How does a small protein grip a surface that mixes long, positively charged side chains with exposed backbone and a few nonpolar patches? Every polar group it covers gives up water and needs a partner in return. That is the problem posed by this site on bacterial large ribosomal subunit protein uL18. All structures and outcomes here are computed, with changes in binding predicted from modelled interfaces and never measured.

Target sequence: MSKSSDKKIRFERRRNRSRRQNRFHAERYRLVISRSLKNISAQIIDDLQGSTLVSASTLDKNLQNKLKKAASKINQSKLVGEALAAKAKVKDIEKVVFDRNGLPYHGRVKALADGARAGGLVF

Starting design, an 88-residue minibinder: GPEPVEYLPEDVRAAADRMEEMLADGSAAKYGVAPELFQELIDGLRRDPGNPVAVIERVRAEAQAEGLPFDFDEDDLYDIIMEVKAQQ

Folding the sequences together gives this model.
Amino acid sequence: MSKSSDKKIRFERRRNRSRRQNRFHAERYRLVISRSLKNISAQIIDDLQGSTLVSASTLDKNLQNKLKKAASKINQSKLVGEALAAKAKVKDIEKVVFDRNGLPYHGRVKALADGARAGGLVF
Amino acid sequence: GPEPVEYLPEDVRAAADRMEEMLADGSAAKYGVAPELFQELIDGLRRDPGNPVAVIERVRAEAQAEGLPFDFDEDDLYDIIMEVKAQQ
């Protein structure tokens, strides 16, 4: 492949980096899900600063009374979503990008999303 | 938008076979489901592998009506399917 082909590839890589940086600076905070056999958690992350702004999980001690009353892991996941949204509201966070972290959008992941939306998060 | 999740009948049947092994060796206990209900879940998944979520929800409704715990959901089925596929 010639030098002309190599120059075209380098040009596209620079343009892609610029578009990603602009999109990254314009992007909402990112809501990221993590799920195991018994637990689910979510964080709202500021990718520009590399920091977690709020988080909620089935391991939160302040949620345990509500979680004990939930009939299923799916119902618990909805409660976590609602708790996350309540914390986000305190920090004036409304619009996020939902990142299912490679998990399928069903079951507990969908339930957490439904709870977060019910609590006022927009995505 | 989120990608749709498809459950191939052959994958669901393979998961049901794995679940029967879990029941036999006692490891199914981690799902918090009475053995009789777990067997009913296995049987239902084998009979109707194209509709696994409906099977799970039918057995959950039976457990709820009897006041029995049922801590198995479609995410657990998905995890079992992926476990079986990874071993092939």
């Amino acid at each position: 492949m010639s030098k002309s082909s190599d120059k075209k590839i380098r040009f596209e890589r620079r343009r892609n980096r610029s578009r990603r940086q602009n999109r990254f600076h314009a992007e909402r905070y990112r809501l990221v899900i993590s799920r195991s056999l018994k637990n689910i958690s979510a964080q709202i992350i500021d990718d520009l600063q590399g920091s977690t702004l709020v988080s909620a999980s089935t391991l939160d001690k302040n949620l345990q009374n509500k979680l004990k009353k939930a009939a299923s892991k799916i119902n618990q996941s909805k409660l976590v979503g609602e708790a996350l949204a309540a914390k986000a509201k305190v920090k004036d966070i409304e619009k996020v990008v939902f990142d299912r972290n490679g998990l399928p959008y069903h079951g507990r992941v969908k339930a957490l999303a439904d709870g977060a939306r019910a609590g006022g998060l927009v995505f | 938008g989120p990608e749709p999740v498809e459950y191939l009948p052959e994958d669901v049947r393979a998961a049901a076979d794995r679940m029967e092994e879990m029941l036999a060796d006692g490891s199914a206990a981690k799902y918090g489901v009475a053995p009789e209900l777990f067997q009913e879940l296995i049987d239902g998944l084998r009979r109707d592998p194209g509709n696994p979520v409906a099977v799970i929800e039918r057995v959950r409704a039976e457990a709820q009506a009897e006041g029995l715990p049922f801590d198995f959901d479609e995410d657990d089925l998905y995890d079992i399917i992926m476990e079986v596929k990874a071993q092939q």

The site includes target R35, L37, S72 to I74, and the stretch from G102 to V109. Mutations are always in the binder. Each step is made on the running best, initially the starting design, and compared with it.

What effect does P2M/V5S have on affinity for the target?

Result: No discernible effect is predicted. In the binder's N-terminal loop, P2 rests against target Y105, and V5 against target P104 and H106. Neither methionine nor the small, polar serine keeps a steady contact, which suggests these nonpolar touches add little. The running best is unchanged.

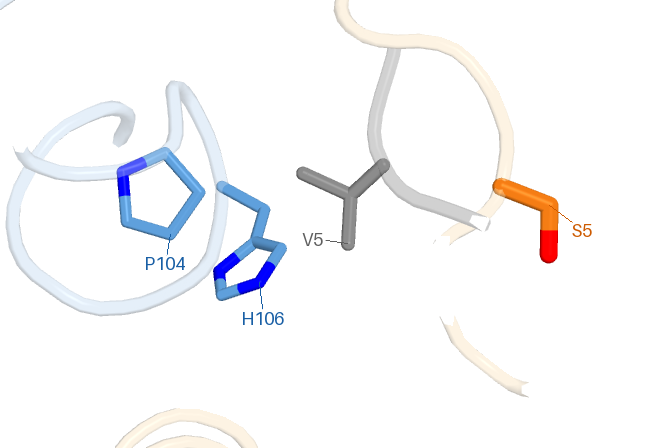
V5S beside target P104 and H106, with the old side chain gray, the new one orange and target residues blue. The close-ups each come from a single predicted structure, whose polar contacts are dashed; the text follows the consensus of the predictions, so the two can differ.

Can you tell me whether binding gets worse or better with D76Q?

Result: Much worse, the prediction says. D76, in binder helix 5, forms salt bridges with both target K73 and R108. Glutamine is longer and neutral, and the variant has no reliable bound position. A carboxylate between two positive charges appears important, so D76 stays.

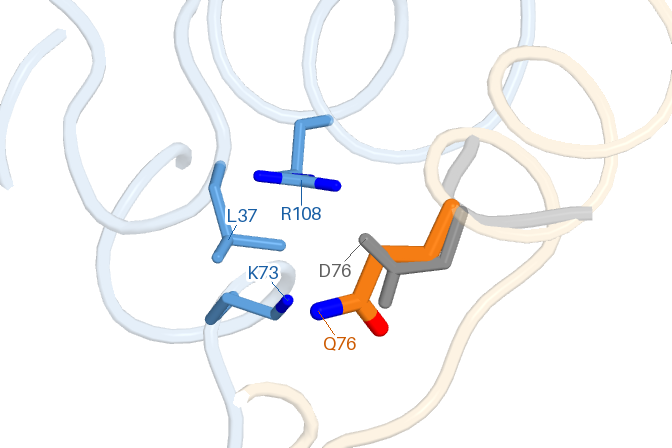
D76Q with target L37, K73 and R108.

Plainly, does R60Q/D71S help or harm binding?

Result: It is predicted to harm. R60, in helix 4, only grazes target S72, while the loop residue D71 lies against target K73 and hydrogen-bonds to it through the backbone. The variant does not dock convincingly and is dropped. Removing an acid beside a lysine may be the cost, but the two mutations are not separated.

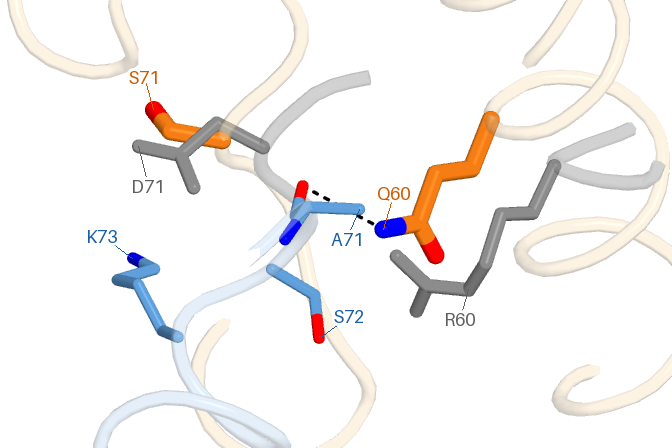
D71S and R60Q with target A71, S72 and K73.

How does K30Y/Y78L affect affinity?

Result: Predicted affinity falls sharply. K30, in helix 2, leans on target L37, and Y78, in helix 5, covers target P104. Aromatic rings pack well against proline, and leucine may be a poor substitute, though the new ring at 30 could also be responsible. No dependable complex emerges, and both are discarded.

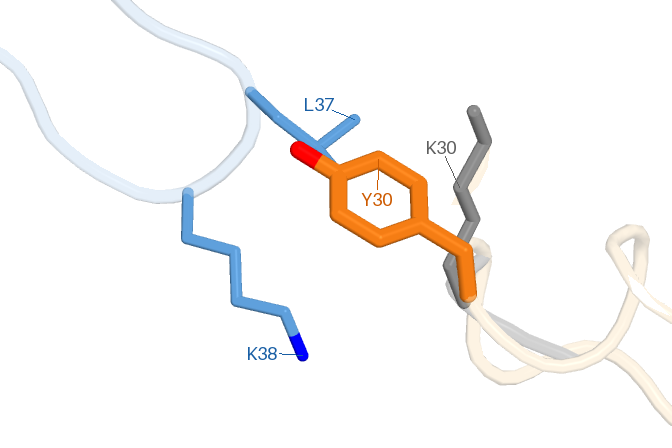
K30Y with target L37 and K38.

Is binding worse or better with R60M/D73E?

Result: Far worse in the model, with no settled placement. R60 has only its glancing contact with target S72, but D73, in the loop before helix 5, packs against target I74 and forms a salt bridge with R108. Glutamate keeps the charge and adds a carbon, so reach may matter here, unless methionine is to blame. Neither is kept.

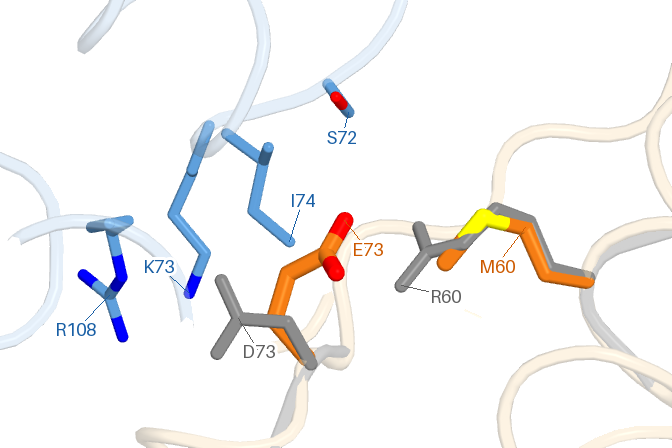
D73E and R60M with target S72, K73, I74 and R108.

Does V53I help or harm?

Result: It helps, by prediction. Neither valine nor isoleucine at this helix 4 position steadily touches the target. Yet binder D71 gains packing against target S72 and a hydrogen bond to the backbone of target K73. The extra methyl group may act indirectly, by adjusting how the binder sits. V53I joins the running best.

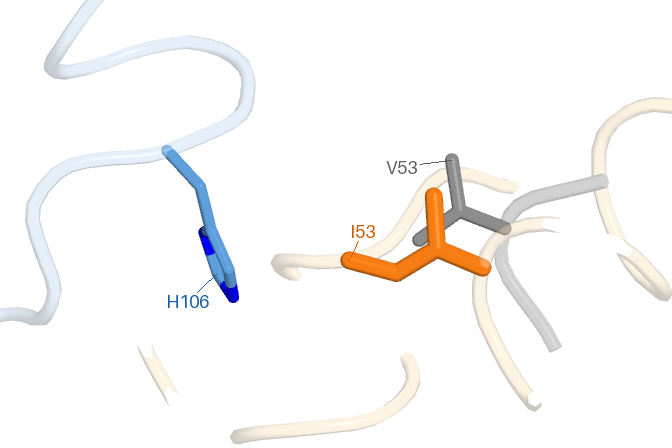
V53I near target H106.

What does M22Q/E74P do to affinity?

Result: Predicted affinity increases. Position 22, in helix 1, is off the interface before and after. E74, at the start of helix 5, packs against target H106 and G107 and hydrogen-bonds to the G107 backbone. Proline keeps the packing without that bond and may steady the helix's first turn.

Elsewhere, binder I53 now reaches target H106, D73 packs against target R108, and D75 adds a salt bridge with target R35, while binder K30 and Y31 leave target L37. Neither mutation can be credited alone, and both are carried forward.

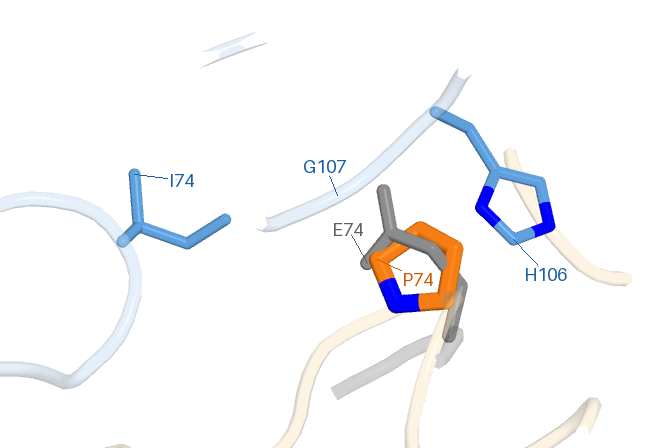
E74P with target I74, H106 and G107.

Can you tell me whether G44A/N51R makes binding worse or better?

Result: Most likely neither, according to the model. Position 44, in helix 3, and position 51, in a loop, make no lasting target contact in either form. Binder D75 loses a hydrogen bond to the backbone of target V109, with no evident net cost. The pair is not adopted.

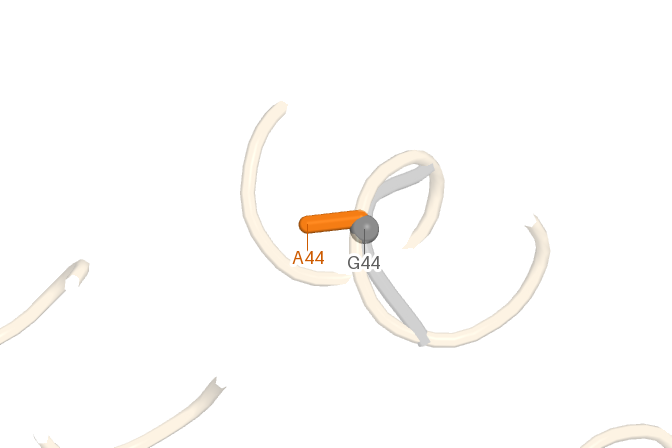
G44A, with no target residue close enough to be drawn.

Put plainly, does Y7W/Y31E help or harm?

Result: It does great harm to predicted binding. Y7, in the N-terminal loop, packs against target H106 and hydrogen-bonds to it, whereas Y31, in helix 2, no longer touches the target. Tryptophan is bulkier and lacks the hydroxyl, and glutamate at 31 could disturb the binder's own packing. Either might explain the uncertain docking, and both tyrosines stay.

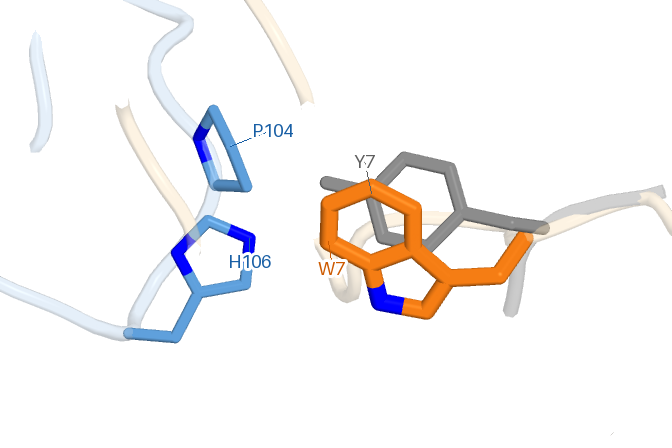
Y7W with target P104 and H106.

What is the effect of P4E/M82Q on affinity?

Result: The prediction shows no discernible change. P4, near the N-terminus, and M82, in helix 5, have no steady target partners, and their polar replacements find none. Both positions seem tolerant, but the running best stands.

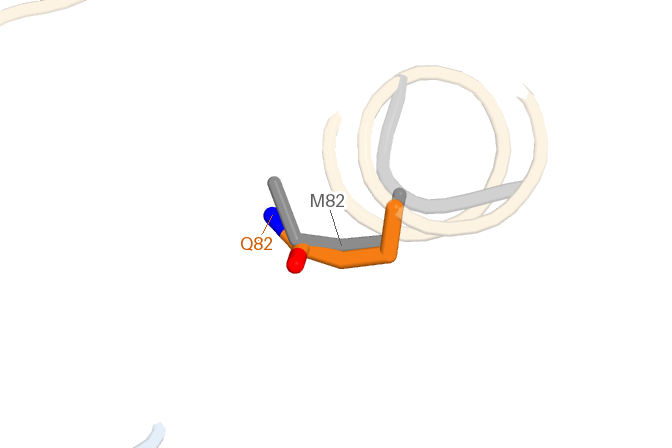
M82Q, with no target residue near enough to show.

Does binding get worse or better with I53F/D76N?

Result: Much worse, the model suggests, and no bound arrangement is trustworthy. Phenylalanine puts a large ring where I53 meets target H106. Asparagine keeps the size of D76 but removes the charge that pairs with target K73 and R108. This agrees with D76Q, although crowding at 53 may contribute. The pair is rejected.

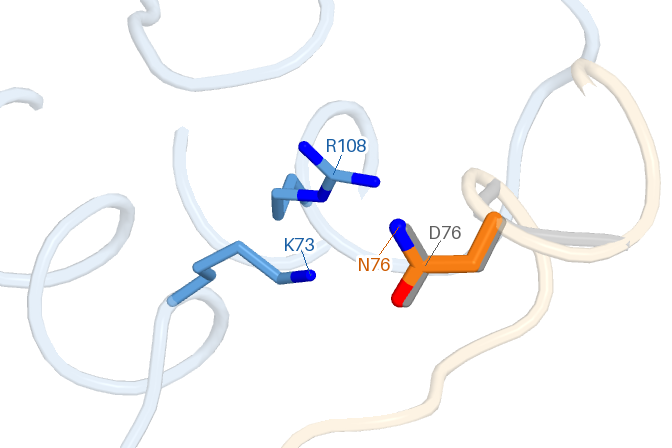
D76N with target K73 and R108.

Is D73Y/D75R a help or a harm?

Result: A severe harm is predicted. D75, in helix 5, forms salt bridges with target R35 and R108 and hydrogen-bonds to H106 and the backbone of R108 and V109. Arginine brings a positive charge into this acid-friendly niche, while tyrosine removes the bridge from D73 to target R108. Repulsion and bulk plausibly explain the lack of a credible complex. Both aspartates remain.

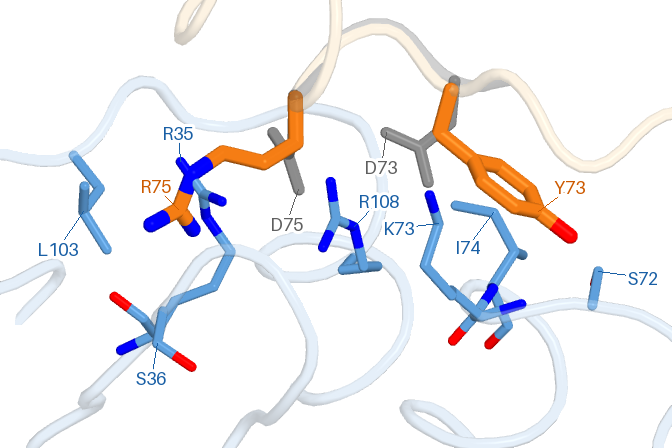
D75R and D73Y with target residues including R35, K73, I74 and R108.

How does N51R alone affect affinity?

Result: Predicted affinity decreases. Neither loop side chain touches the target steadily, and binder D75 again loses its bond to the target V109 backbone. That loss also occurs with G44A/N51R, where the outcome is neutral, so the contacts do not explain the drop. N51 stays.

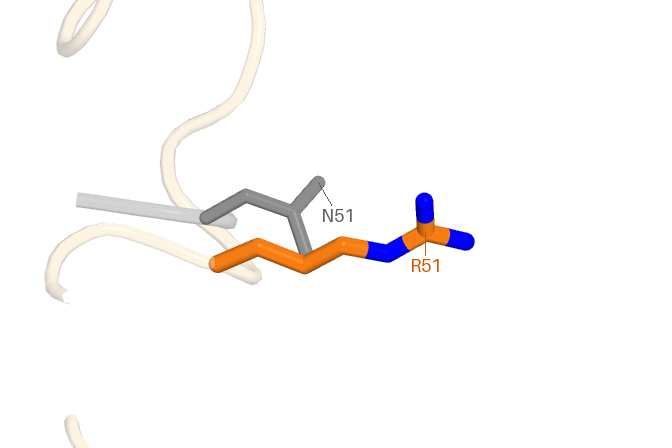
N51R, with no target residue within drawing range.

Can you tell me whether P74Y makes binding worse or better?

Result: Far worse, by prediction. P74 fits against target H106 and G107, and with tyrosine the binder finds no reliable placement. Since both glutamate and proline are accommodated, the likely trouble is a bulky ring so close to the target backbone. Proline is retained.

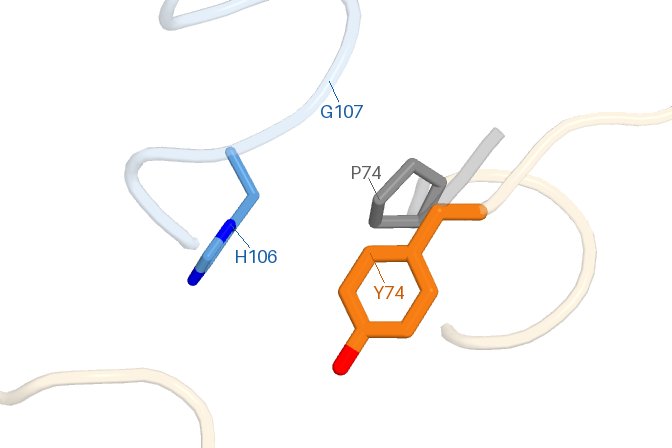
P74Y with target H106 and G107.

Plainly, does D75N/Y78F help or harm?

Result: It harms modelled binding greatly. Asparagine cannot reproduce the salt bridges from D75 to target R35 and R108, and it swaps an acceptor oxygen for a donor. Phenylalanine keeps the ring that covers target P104 but drops the hydroxyl. The lost charge is the likelier cause of the doubtful docking, though it is not isolated. Neither mutation is kept.

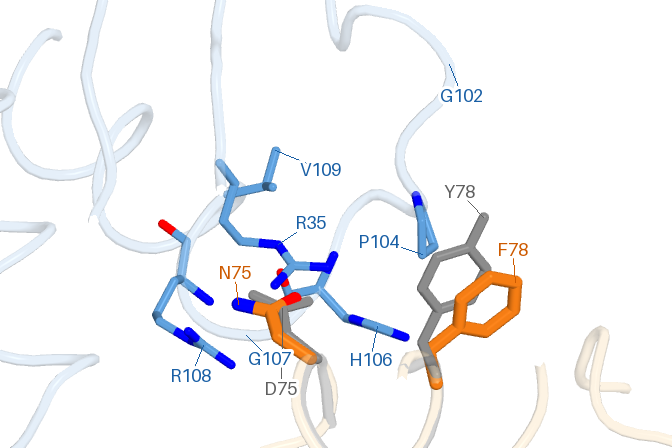
D75N and Y78F with target residues including R35, P104, H106 and R108.

What effect does D71R/Y78F have on affinity?

Result: A large decrease is predicted, without a convincing complex. D71 sits against target S72 and K73, with hydrogen bonds to the latter, and arginine would set a long positive side chain beside that lysine. Y78F again alters the ring over target P104, so its share remains unknown. The running best holds.

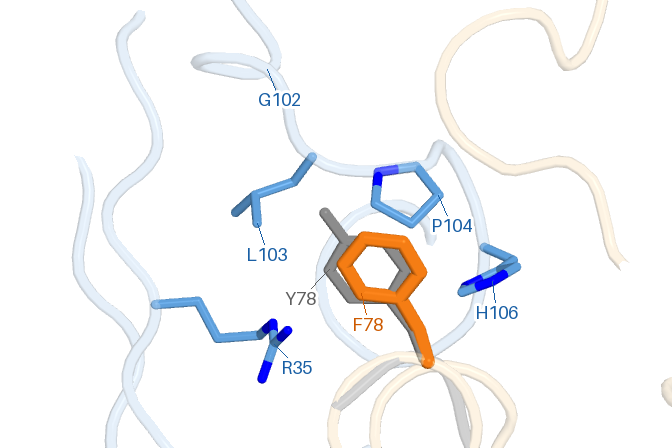
Y78F with target residues including R35, P104 and H106.

Is binding worse or better with D71W?

Result: Much worse in the prediction. Tryptophan replaces the small acid next to target S72 and K73 with a large, neutral ring system, and docking becomes unreliable. Together with the serine and arginine variants, this suggests the loop needs aspartate's compact shape, its charge, or both. D71 stays.

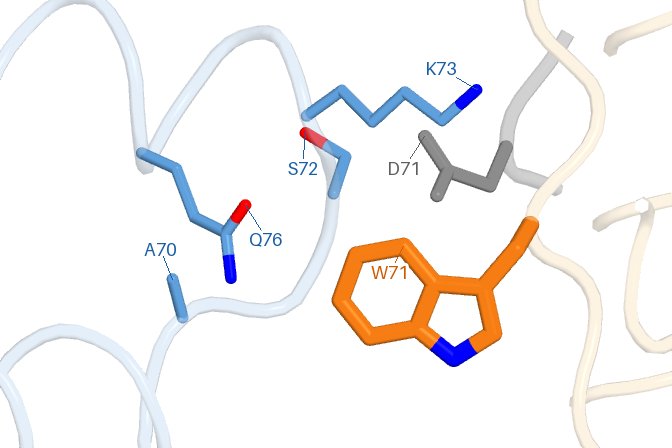
D71W with target A70, S72, K73 and Q76.

Does Y7F/E40L help or harm?

Result: It is predicted to harm badly, leaving the bound position uncertain. Phenylalanine lacks the hydroxyl with which Y7 can hydrogen-bond to target H106. E40, in helix 3, has no steady target contact. Both replacements of Y7 point toward that hydroxyl, though each comes with a second mutation. The pair is set aside.

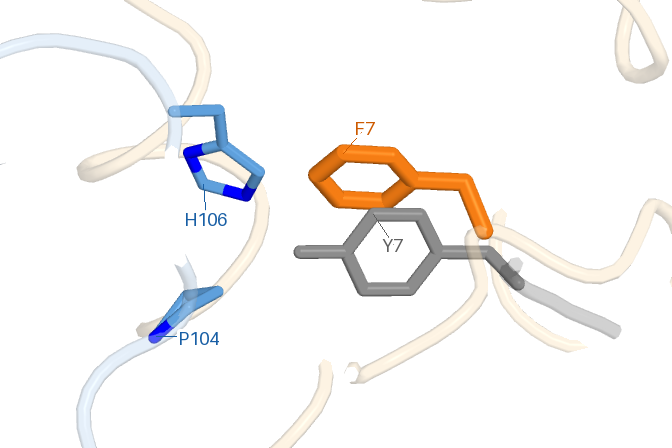
Y7F with target P104 and H106.

What does R60N/E66Q do to affinity?

Result: Predicted affinity increases. Both helix 4 positions trade a charge for a neutral amide, and neither steadily contacts the target before or after. Binder D75 even loses its salt bridge with target R35, its packing on H106 and its bond to the V109 backbone, so the contacts do not account for the gain. Both mutations enter the running best.

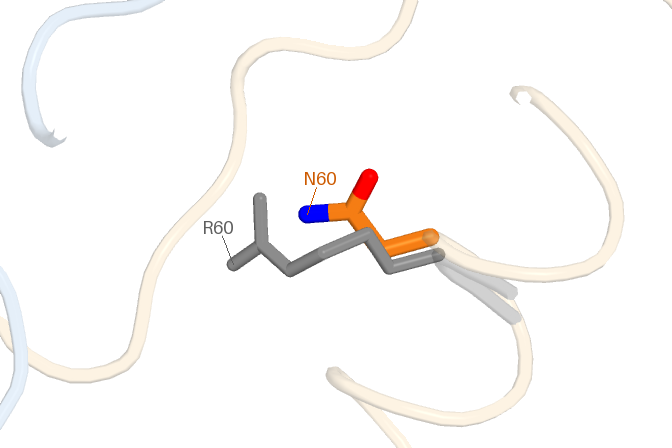
R60N, with no target residue close enough to appear.

The best design overall carries M22Q/V53I/R60N/E66Q/E74P. It is predicted to bind far better than the starting design, with a confidently modelled interface.

Final sequence: GPEPVEYLPEDVRAAADRMEEQLADGSAAKYGVAPELFQELIDGLRRDPGNPIAVIERVNAEAQAQGLPFDFDPDDLYDIIMEVKAQQ

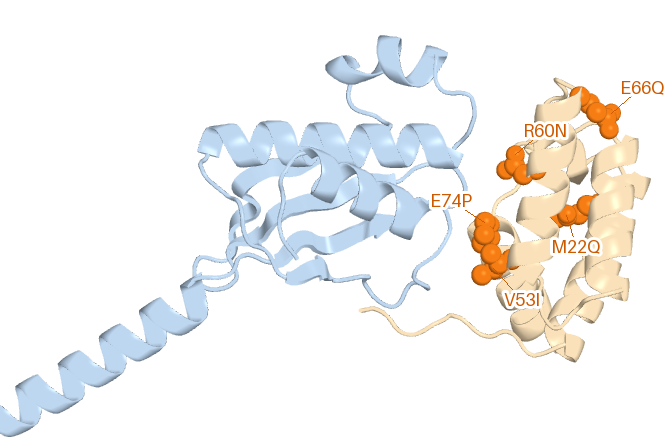
The whole final complex, with the target pale blue, the binder pale orange and side chains that differ from the start as orange spheres.

So what does this target want from a binder? Above all, the predictions favor a cluster of short acidic side chains. Binder D71 lies against target S72 and K73, D73 and D75 pair with target R108, D76 bridges target K73 and R108, and D79 pairs with target R35. D75 also hydrogen-bonds to target H106 and the R108 backbone. The evidence is cleanest for D71 and D76, each changed alone, while D79 is untested.

Around those charges, the predictions favor a compact proline at 74 against target H106 and G107, isoleucine at 53 beside target H106, and tyrosines at 7 and 78 against target H106 and P104. Of these, only the gain from isoleucine is isolated. The contacts from binder P2 and V5 appear dispensable. The changes to avoid, on these predictions, are neutralizing, reversing or lengthening the aspartates, placing bulky rings at 71 or 74, and introducing arginine alone at 51.